Changes to a minibinder against a Collinsella PIN domain-containing protein

The target was a PIN domain-containing protein from Collinsella.

Target sequence: MYRLLLDTNVLLDFMVPERPESNAAVEVIRRCANGTDTGCVCAGSLKDAYYVACKYLGEQAARDFVRAFLDALNVIALDEATCRIAASSDEPDFEDAIIRATAENMRANLILTRDERAYERSAVRAITPQRFVDLFC

Starting binder sequence: MSAPFDFSRLTDDELRRRVRQVLGTDPSDPGNIIRAAIIALAAGDAARRDRFLELLAESIAPEQERELREFVDARLARRRRRR

Modelled complex:
Amino acid sequence: MYRLLLDTNVLLDFMVPERPESNAAVEVIRRCANGTDTGCVCAGSLKDAYYVACKYLGEQAARDFVRAFLDALNVIALDEATCRIAASSDEPDFEDAIIRATAENMRANLILTRDERAYERSAVRAITPQRFVDLFC
Amino acid sequence: MSAPFDFSRLTDDELRRRVRQVLGTDPSDPGNIIRAAIIALAAGDAARRDRFLELLAESIAPEQERELREFVDARLARRRRRR
Repeated sequence: MYRLLLDTNVLLDFMVPERPESNAAVEVIRRCANGTDTGCVCAGSLKDAYYVACKYLGEQAARDFVRAFLDALNVIALDEATCRIAASSDEPDFEDAIIRATAENMRANLILTRDERAYERSAVRAITPQRFVDLFC
Repeated sequence: MSAPFDFSRLTDDELRRRVRQVLGTDPSDPGNIIRAAIIALAAGDAARRDRFLELLAESIAPEQERELREFVDARLARRRRRR
């Protein structure tokens, strides 16, 4: 039903059960994996999640989660056009500008993030995974 | 020794140990069950994946097994449509 862009922390919350929003991330990714929603993630977010997960889980486990995300989610390439949009953006943080540009280009319904305020300038609304679960699950 | 979710080189005994590891200290936690299922469904070796899922189903409560089977069946049906 919904087209969702997941930020890096949603991926990490899925991979690391001890993180506070882990259960909400699991429900979101469950819905994406079974086709209830269309889940998307920037390739850069996947790379960042991999590097962080290596520290907690080891390289092989992190690699296996990357394979799982590639199977369950649509990974959005970062291209020059998106970088140019982000570089000219009024977003103060360049990574946030890339996420915003990606969400707008793909016509996402929602950005799922722990920090809704990071995207308050975005045409695409940002909510937390827990709020998504509360409202739509 | 391989990471918990790399099934390509694991024996049945090693798969059983991985099931216990993924279920952790709380085998009733549906989050751990779904994490394990999503990882297993992405494995490149279908026979080892299916064996792991079979062992996982034997190790959880019946109502959770039903949910797991519904999730796995839905995901495999979606994968067939994409092929």

All structures and effects on binding described here came from computation, and none was measured.

Step 1 made the change I38L in binder helix 2, where the isoleucine had packed on target F14 and A68. The variant ranked better than the start and became the template, the design on which further changes were made. Leucine kept only the F14 contact, so its shape may have suited that aromatic ring better.

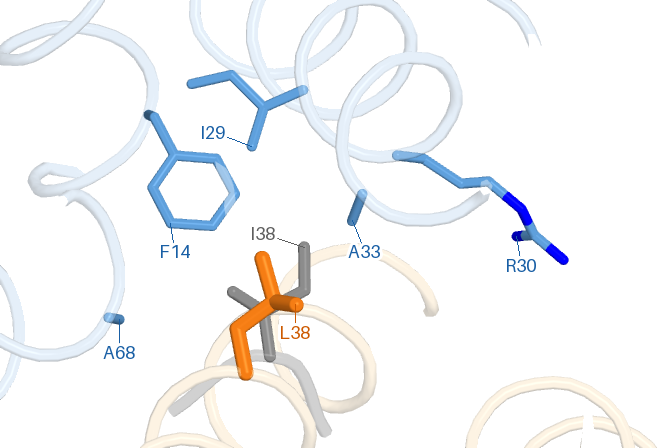
I38L near target F14 and A68, with the old side chain gray, the new one orange and target residues blue. Only one of the repeated predictions is pictured each time, with dashes for its possible hydrogen bonds; some don't hold up in repeat predictions, and the text doesn't count them.

Step 2 combined L38I, A42L and R75Q. Binder L38 had touched target F14, A42 had touched target R67, and R75, in helix 4, had formed a salt bridge and a hydrogen bond with target D71. Predicted affinity fell sharply, and no reliable binding arrangement emerged. Isoleucine had been workable at position 38 originally, so suspicion fell on the other changes, perhaps crowding by L42.

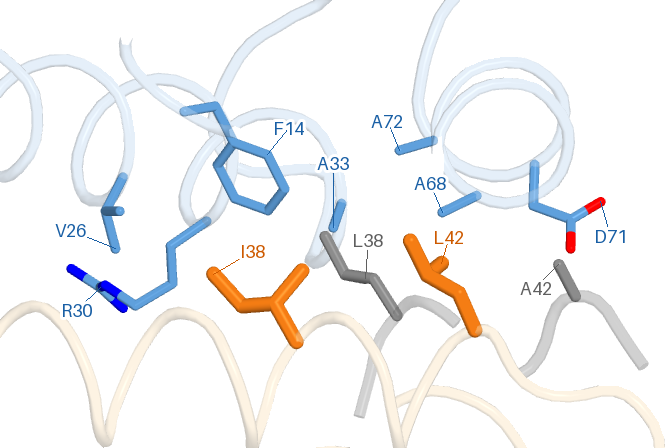
L38I and A42L near target F14, A68 and D71.

Step 3 tested I34L alone, at a helix 2 residue that lay against target V26 and R30. It ranked far worse. The binder could not be placed with confidence, leaving no contacts to explain why so conservative a change cost so much.

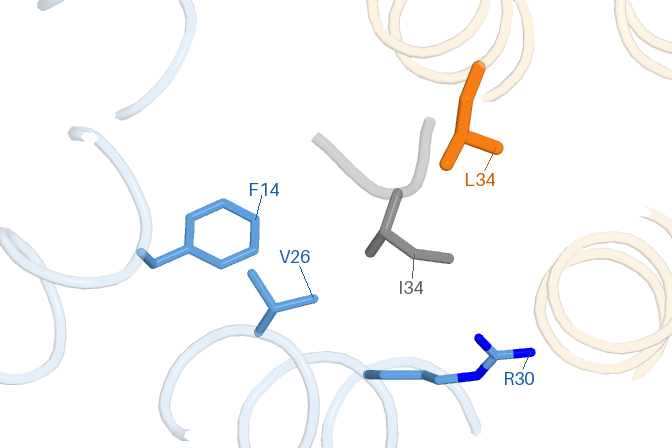
I34L overlaid on the earlier pose, near target F14, V26 and R30.

Step 4 paired I39V with A42Q in helix 2, where I39 had packed on target D64 and F65, and A42 on target R67. The pair was expected to reduce affinity greatly. Valine kept the same partners, and glutamine added contacts with target A68 and D71, including a hydrogen bond to the latter. However, binder R18 lost hold of target Q60, suggesting that the binder had shifted.

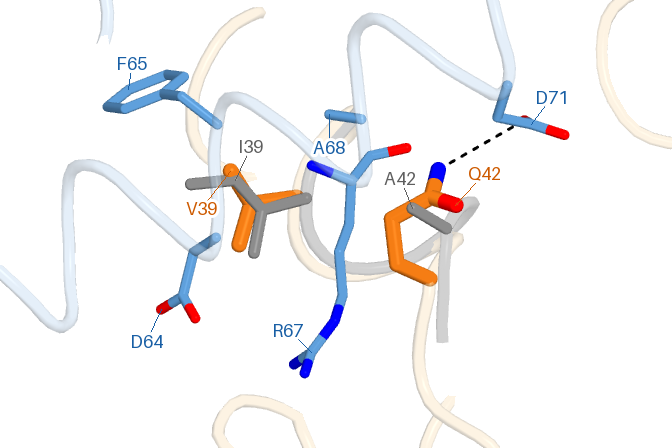
A42Q and I39V near target D64, F65, R67 and D71.

Step 5 introduced R18E and R35I. Binder R18, in helix 1, had hydrogen-bonded to target Q60 and formed a salt bridge with target D64. Binder R35 had packed on target F14, P17 and F65 while hydrogen-bonding to S22 and the F14 backbone. The variant came out far behind in the prediction, without a dependable pose. Glutamate could have repelled D64, and isoleucine has no side-chain hydrogen-bond donor; either might have been responsible.

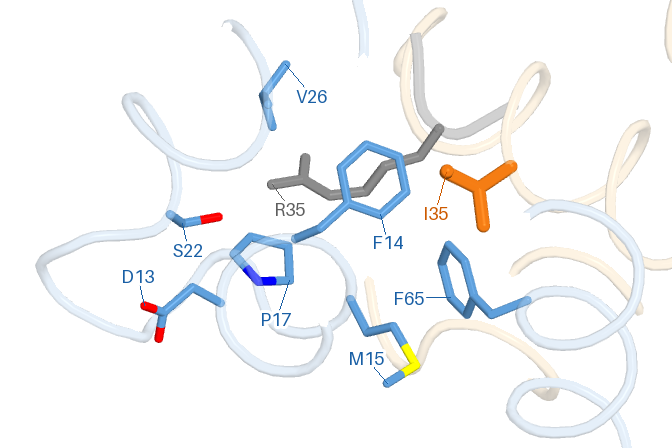
R35I overlaid on the earlier pose, near target F14, P17, S22 and F65.

In step 6, the changes were P4D in the N-terminal loop and R79K in helix 4. The proline had only grazed target R63, while the arginine had formed a salt bridge with target D71. Predicted affinity rose, and both changes entered the template. Lysine preserved the salt bridge, and aspartate found no lasting partner, so the contacts did not account for the gain.

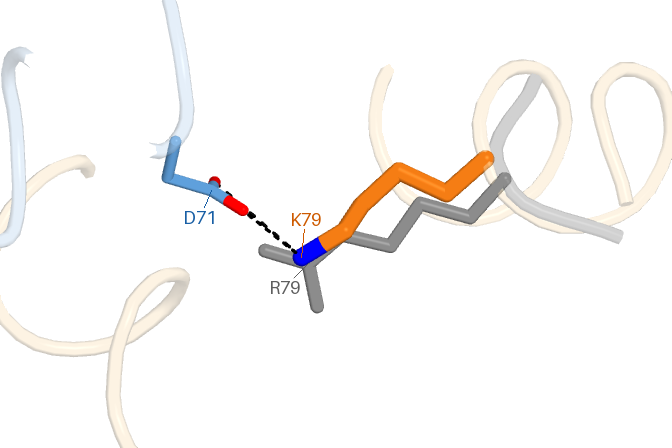
R79K beside target D71.

Step 7 made the single change F7Y, at a loop residue with no persistent target contact. A large drop in predicted affinity followed. The new hydroxyl allowed a hydrogen bond to target D64, but binder F5 lost its packing on target R63 and R67. In this template, the bond may have come at the expense of the loop's fit.

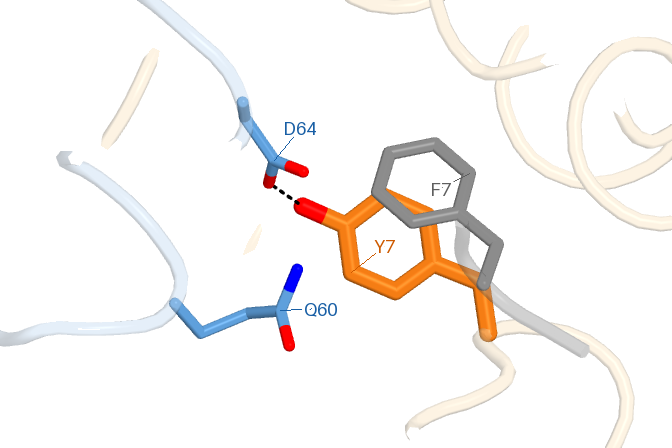
F7Y near target Q60 and D64, with the old binder overlaid on the new pose.

Step 8 brought together F5E, R18L and Q21R. Binder F5 had rested on target Q60, R63 and R67, R18 had bonded to target Q60 and D64, and Q21 had brushed target L57, Q60 and A61. This design ranked much worse and yielded no trustworthy complex. Removing both an aromatic ring and a salt bridge plausibly loosened the binder from this target helix.

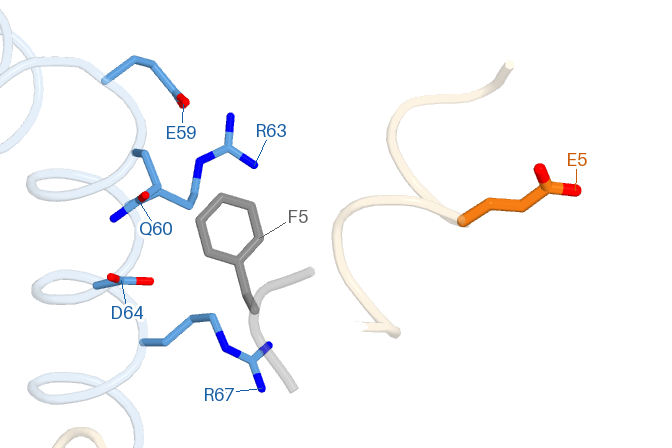
F5E overlaid on the earlier pose, near target Q60, R63 and R67.

Step 9 comprised I39L, R75W and K79I. Binder I39 had contacted target D64 and F65, while R75 and K79 had both formed salt bridges with target D71, and R75 had also bonded to the target backbone at A33 and D71. The design finished well behind the template in the prediction. L39 kept the same partners, W75 packed on target A33 and D71, and I79 on D71. Surrounding that carboxylate with hydrophobic groups and no compensating charge was a likely cost, although binder F5 and R18 also lost packing.

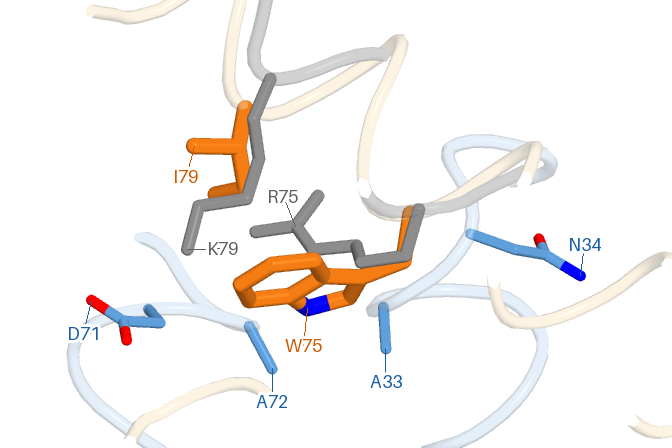
R75W and K79I near target A33, N34 and D71.

Step 10 tried I34L on the updated template, in which the isoleucine touched target F14, V26 and R30. Predicted affinity again fell steeply, and the pose was uncertain. The changes at binder positions 4 and 79 had evidently not been enough to accommodate leucine.

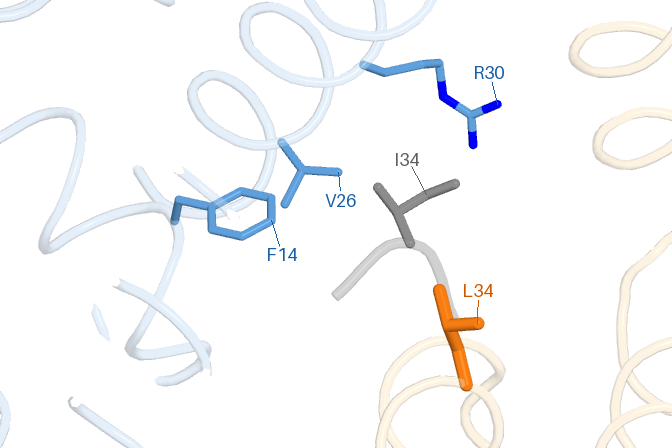
I34L overlaid on the earlier pose, beside target F14, V26 and R30.

Step 11 examined A42V, where the binder's alanine sat against target R67 and D71. The change was expected to reduce affinity severely, and no credible pose was found. Together with the leucine and glutamine variants, this isolated change suggested that the helices met too closely here for a larger side chain.

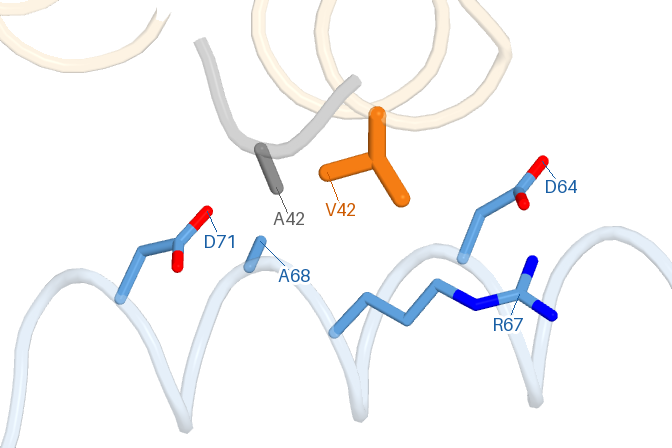
A42V near target R67, A68 and D71.

Step 12 joined I34V with R35S. Binder I34 had packed on target F14, V26 and R30, and R35 had reached target F14, P17, S22 and F65. The variant ranked far below the template and had no well-defined placement. Shortening both side chains probably left the surface around F14 poorly covered.

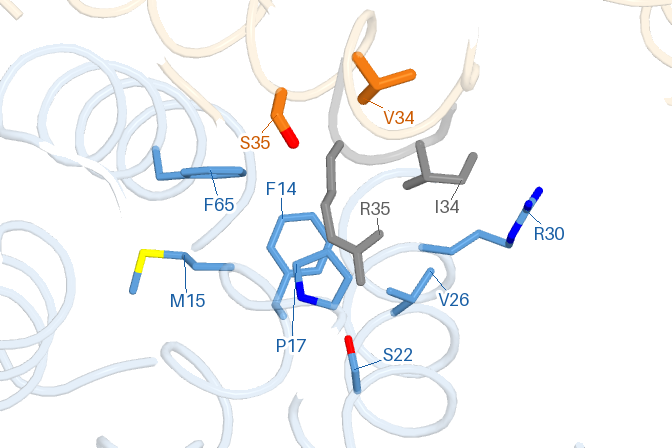
R35S and I34V overlaid on the earlier pose, near target F14, S22, V26 and R30.

Step 13 applied R18H and I34W, replacing the binder's arginine at target Q60 and D64 and its isoleucine at target F14, V26 and R30. Predicted affinity dropped heavily, with no convincing docked structure. Histidine is shorter than arginine and mostly uncharged, and tryptophan may have been too bulky, but their effects could not be separated.

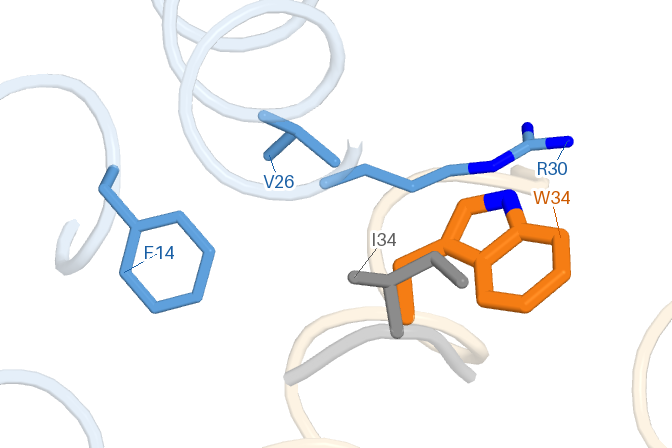
I34W near target F14, V26 and R30.

Step 14 combined I34L, A43I and R75Q. Binder I34 had touched target F14, V26 and R30, the loop residue A43 had no regular partner, and R75 had bonded to target D71 and the A33 backbone. The set came out ahead in the prediction and became the template. L34 packed on target F14 and R30, I43 made no stable contact, and Q75 only skimmed target A33 and N34, leaving K79 to pair with D71. Binder Q21 gained a hydrogen bond to the target L57 backbone, and L38 reached target A72. Since I34L alone had twice ranked far worse, its neighbors in this set probably allowed a different seating of the binder.

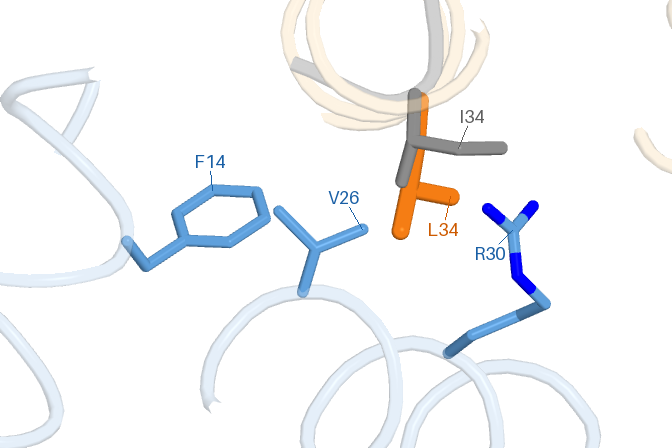
I34L near target F14, V26 and R30.

Step 15 made the changes F5I, F7R and G31S. Binder F5 had packed on target R63 and made a backbone hydrogen bond with R67, F7 had lain on target R67, and G31 had scarcely met target V26. The result ranked far worse. Serine packed on target N23 and V26, but neither new loop residue held the target, and binder L34, R35 and L38 lost contact with target F14, F65 and A72, respectively. Losing the aromatic rings, or crowding by serine, may have displaced helix 2.

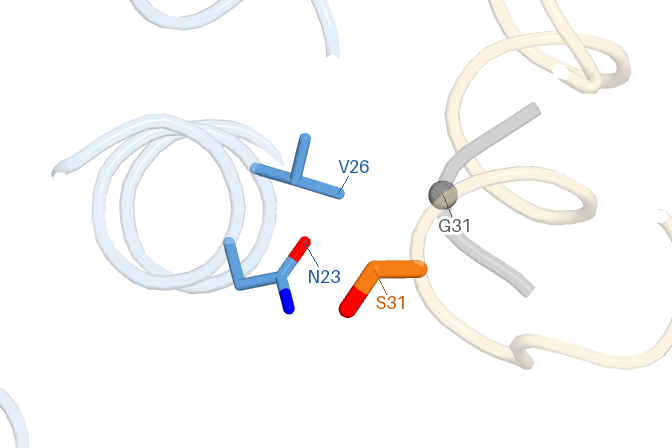
G31S near target N23 and V26.

Step 16 tested M1V at the binder's N-terminus, which had no sustained contact with the target. Predicted affinity was essentially unchanged, and the template was retained. Valine likewise stayed clear, as might be expected for a residue outside the interface.

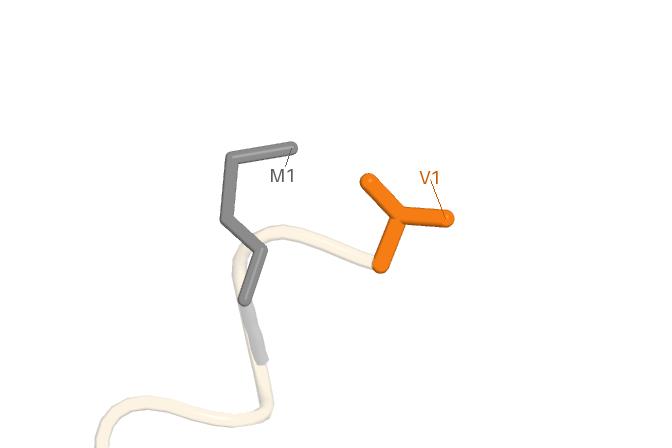
M1V with the old binder overlaid on the new pose and no target residue close enough to draw.

Step 17 grouped L38W, I39V and F71Q. Binder L38 had packed on target F14 and A72, I39 on target D64 and F65, and F71 on target A33 and N34. These changes were expected to reduce affinity substantially, and the complex could not be modelled reliably. Tryptophan may have overfilled the center of the interface while the other changes removed hydrophobic surface.

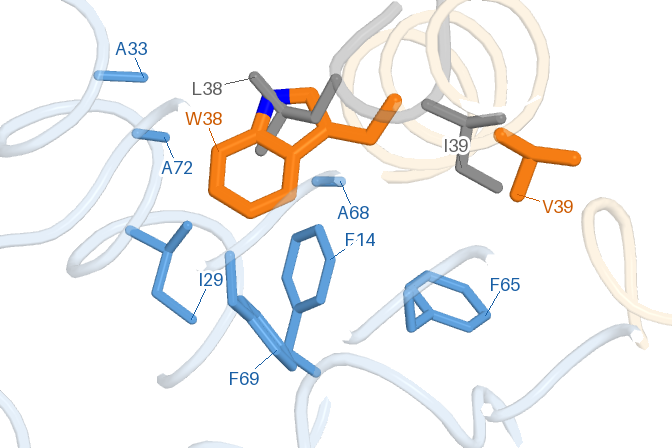
L38W and I39V near target F14, F65, A68 and A72.

Step 18 introduced A3D, F7Y and E65R. Of the binder residues replaced, only F7 had consistently touched the target, at R67. The combination was expected to enhance affinity and was kept. Y7 packed on and hydrogen-bonded to target D64, while D3 and R65 had no steady partners. Binder F5 gained target Q60 and Q75 bonded to the target A33 backbone, although the R18 salt bridge and the contacts gained by Q21 and L38 in step 14 disappeared. Unlike in step 7, F5 kept its hold on target R63, so the altered background may have let tyrosine fit. No single change could be credited.

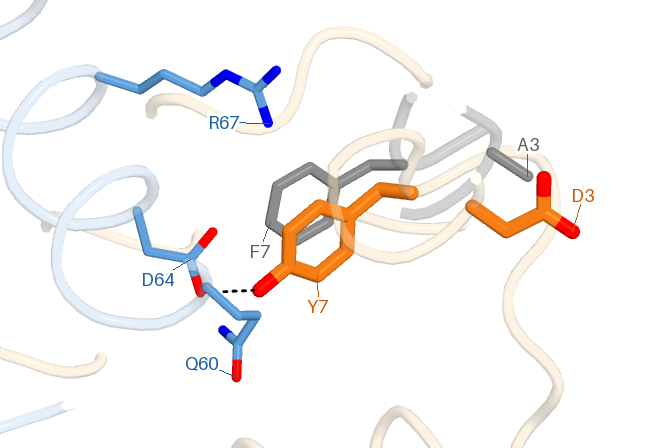
F7Y and A3D near target Q60, D64 and R67.

The step 18 design was the best overall, ranking far better than the start with a confidently predicted interface. It carried A3D, P4D, F7Y, I34L, I38L, A43I, E65R, R75Q and R79K.

Final binder sequence: MSDDFDYSRLTDDELRRRVRQVLGTDPSDPGNILRAALIALAIGDAARRDRFLELLAESIAPEQRRELREFVDAQLARKRRRR

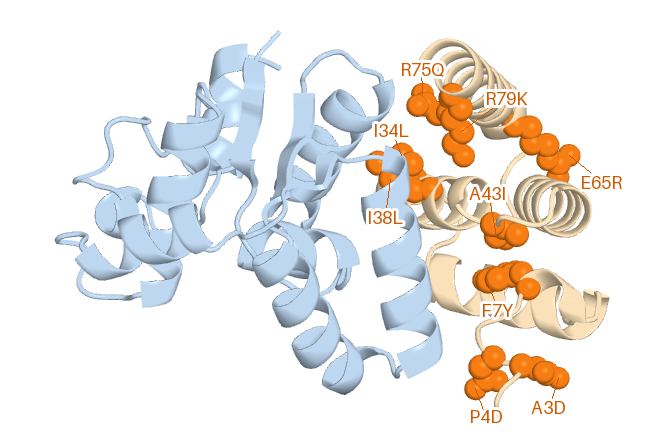
The final complex, with the target pale blue, the binder pale orange and side chains differing from the start as orange spheres.

Overall, the predictions favored a closely fitted binder helix 2: leucine at 38 against target F14, isoleucine at 39 against D64 and F65, and alanine at 42 against R67 and D71. Arginine at 35 supplied both packing and hydrogen bonds around target F14, P17 and S22. Position 34 suited a medium-sized aliphatic residue, with leucine favored only alongside A43I and R75Q.

Around this core, the preferred binders kept F5 and R18 near target Q60, F71 against target A33 and N34, and a positive charge at 79 for target D71. Tyrosine at 7, bonded to target D64, was favorable only in the final background. The predictions argued against enlarging position 42 and, less directly because those changes came in groups, against tryptophan at the interface, replacing F5, R18 or R35, and leaving target D71 without a charged partner. New hydrogen bonds did not by themselves secure a better ranking.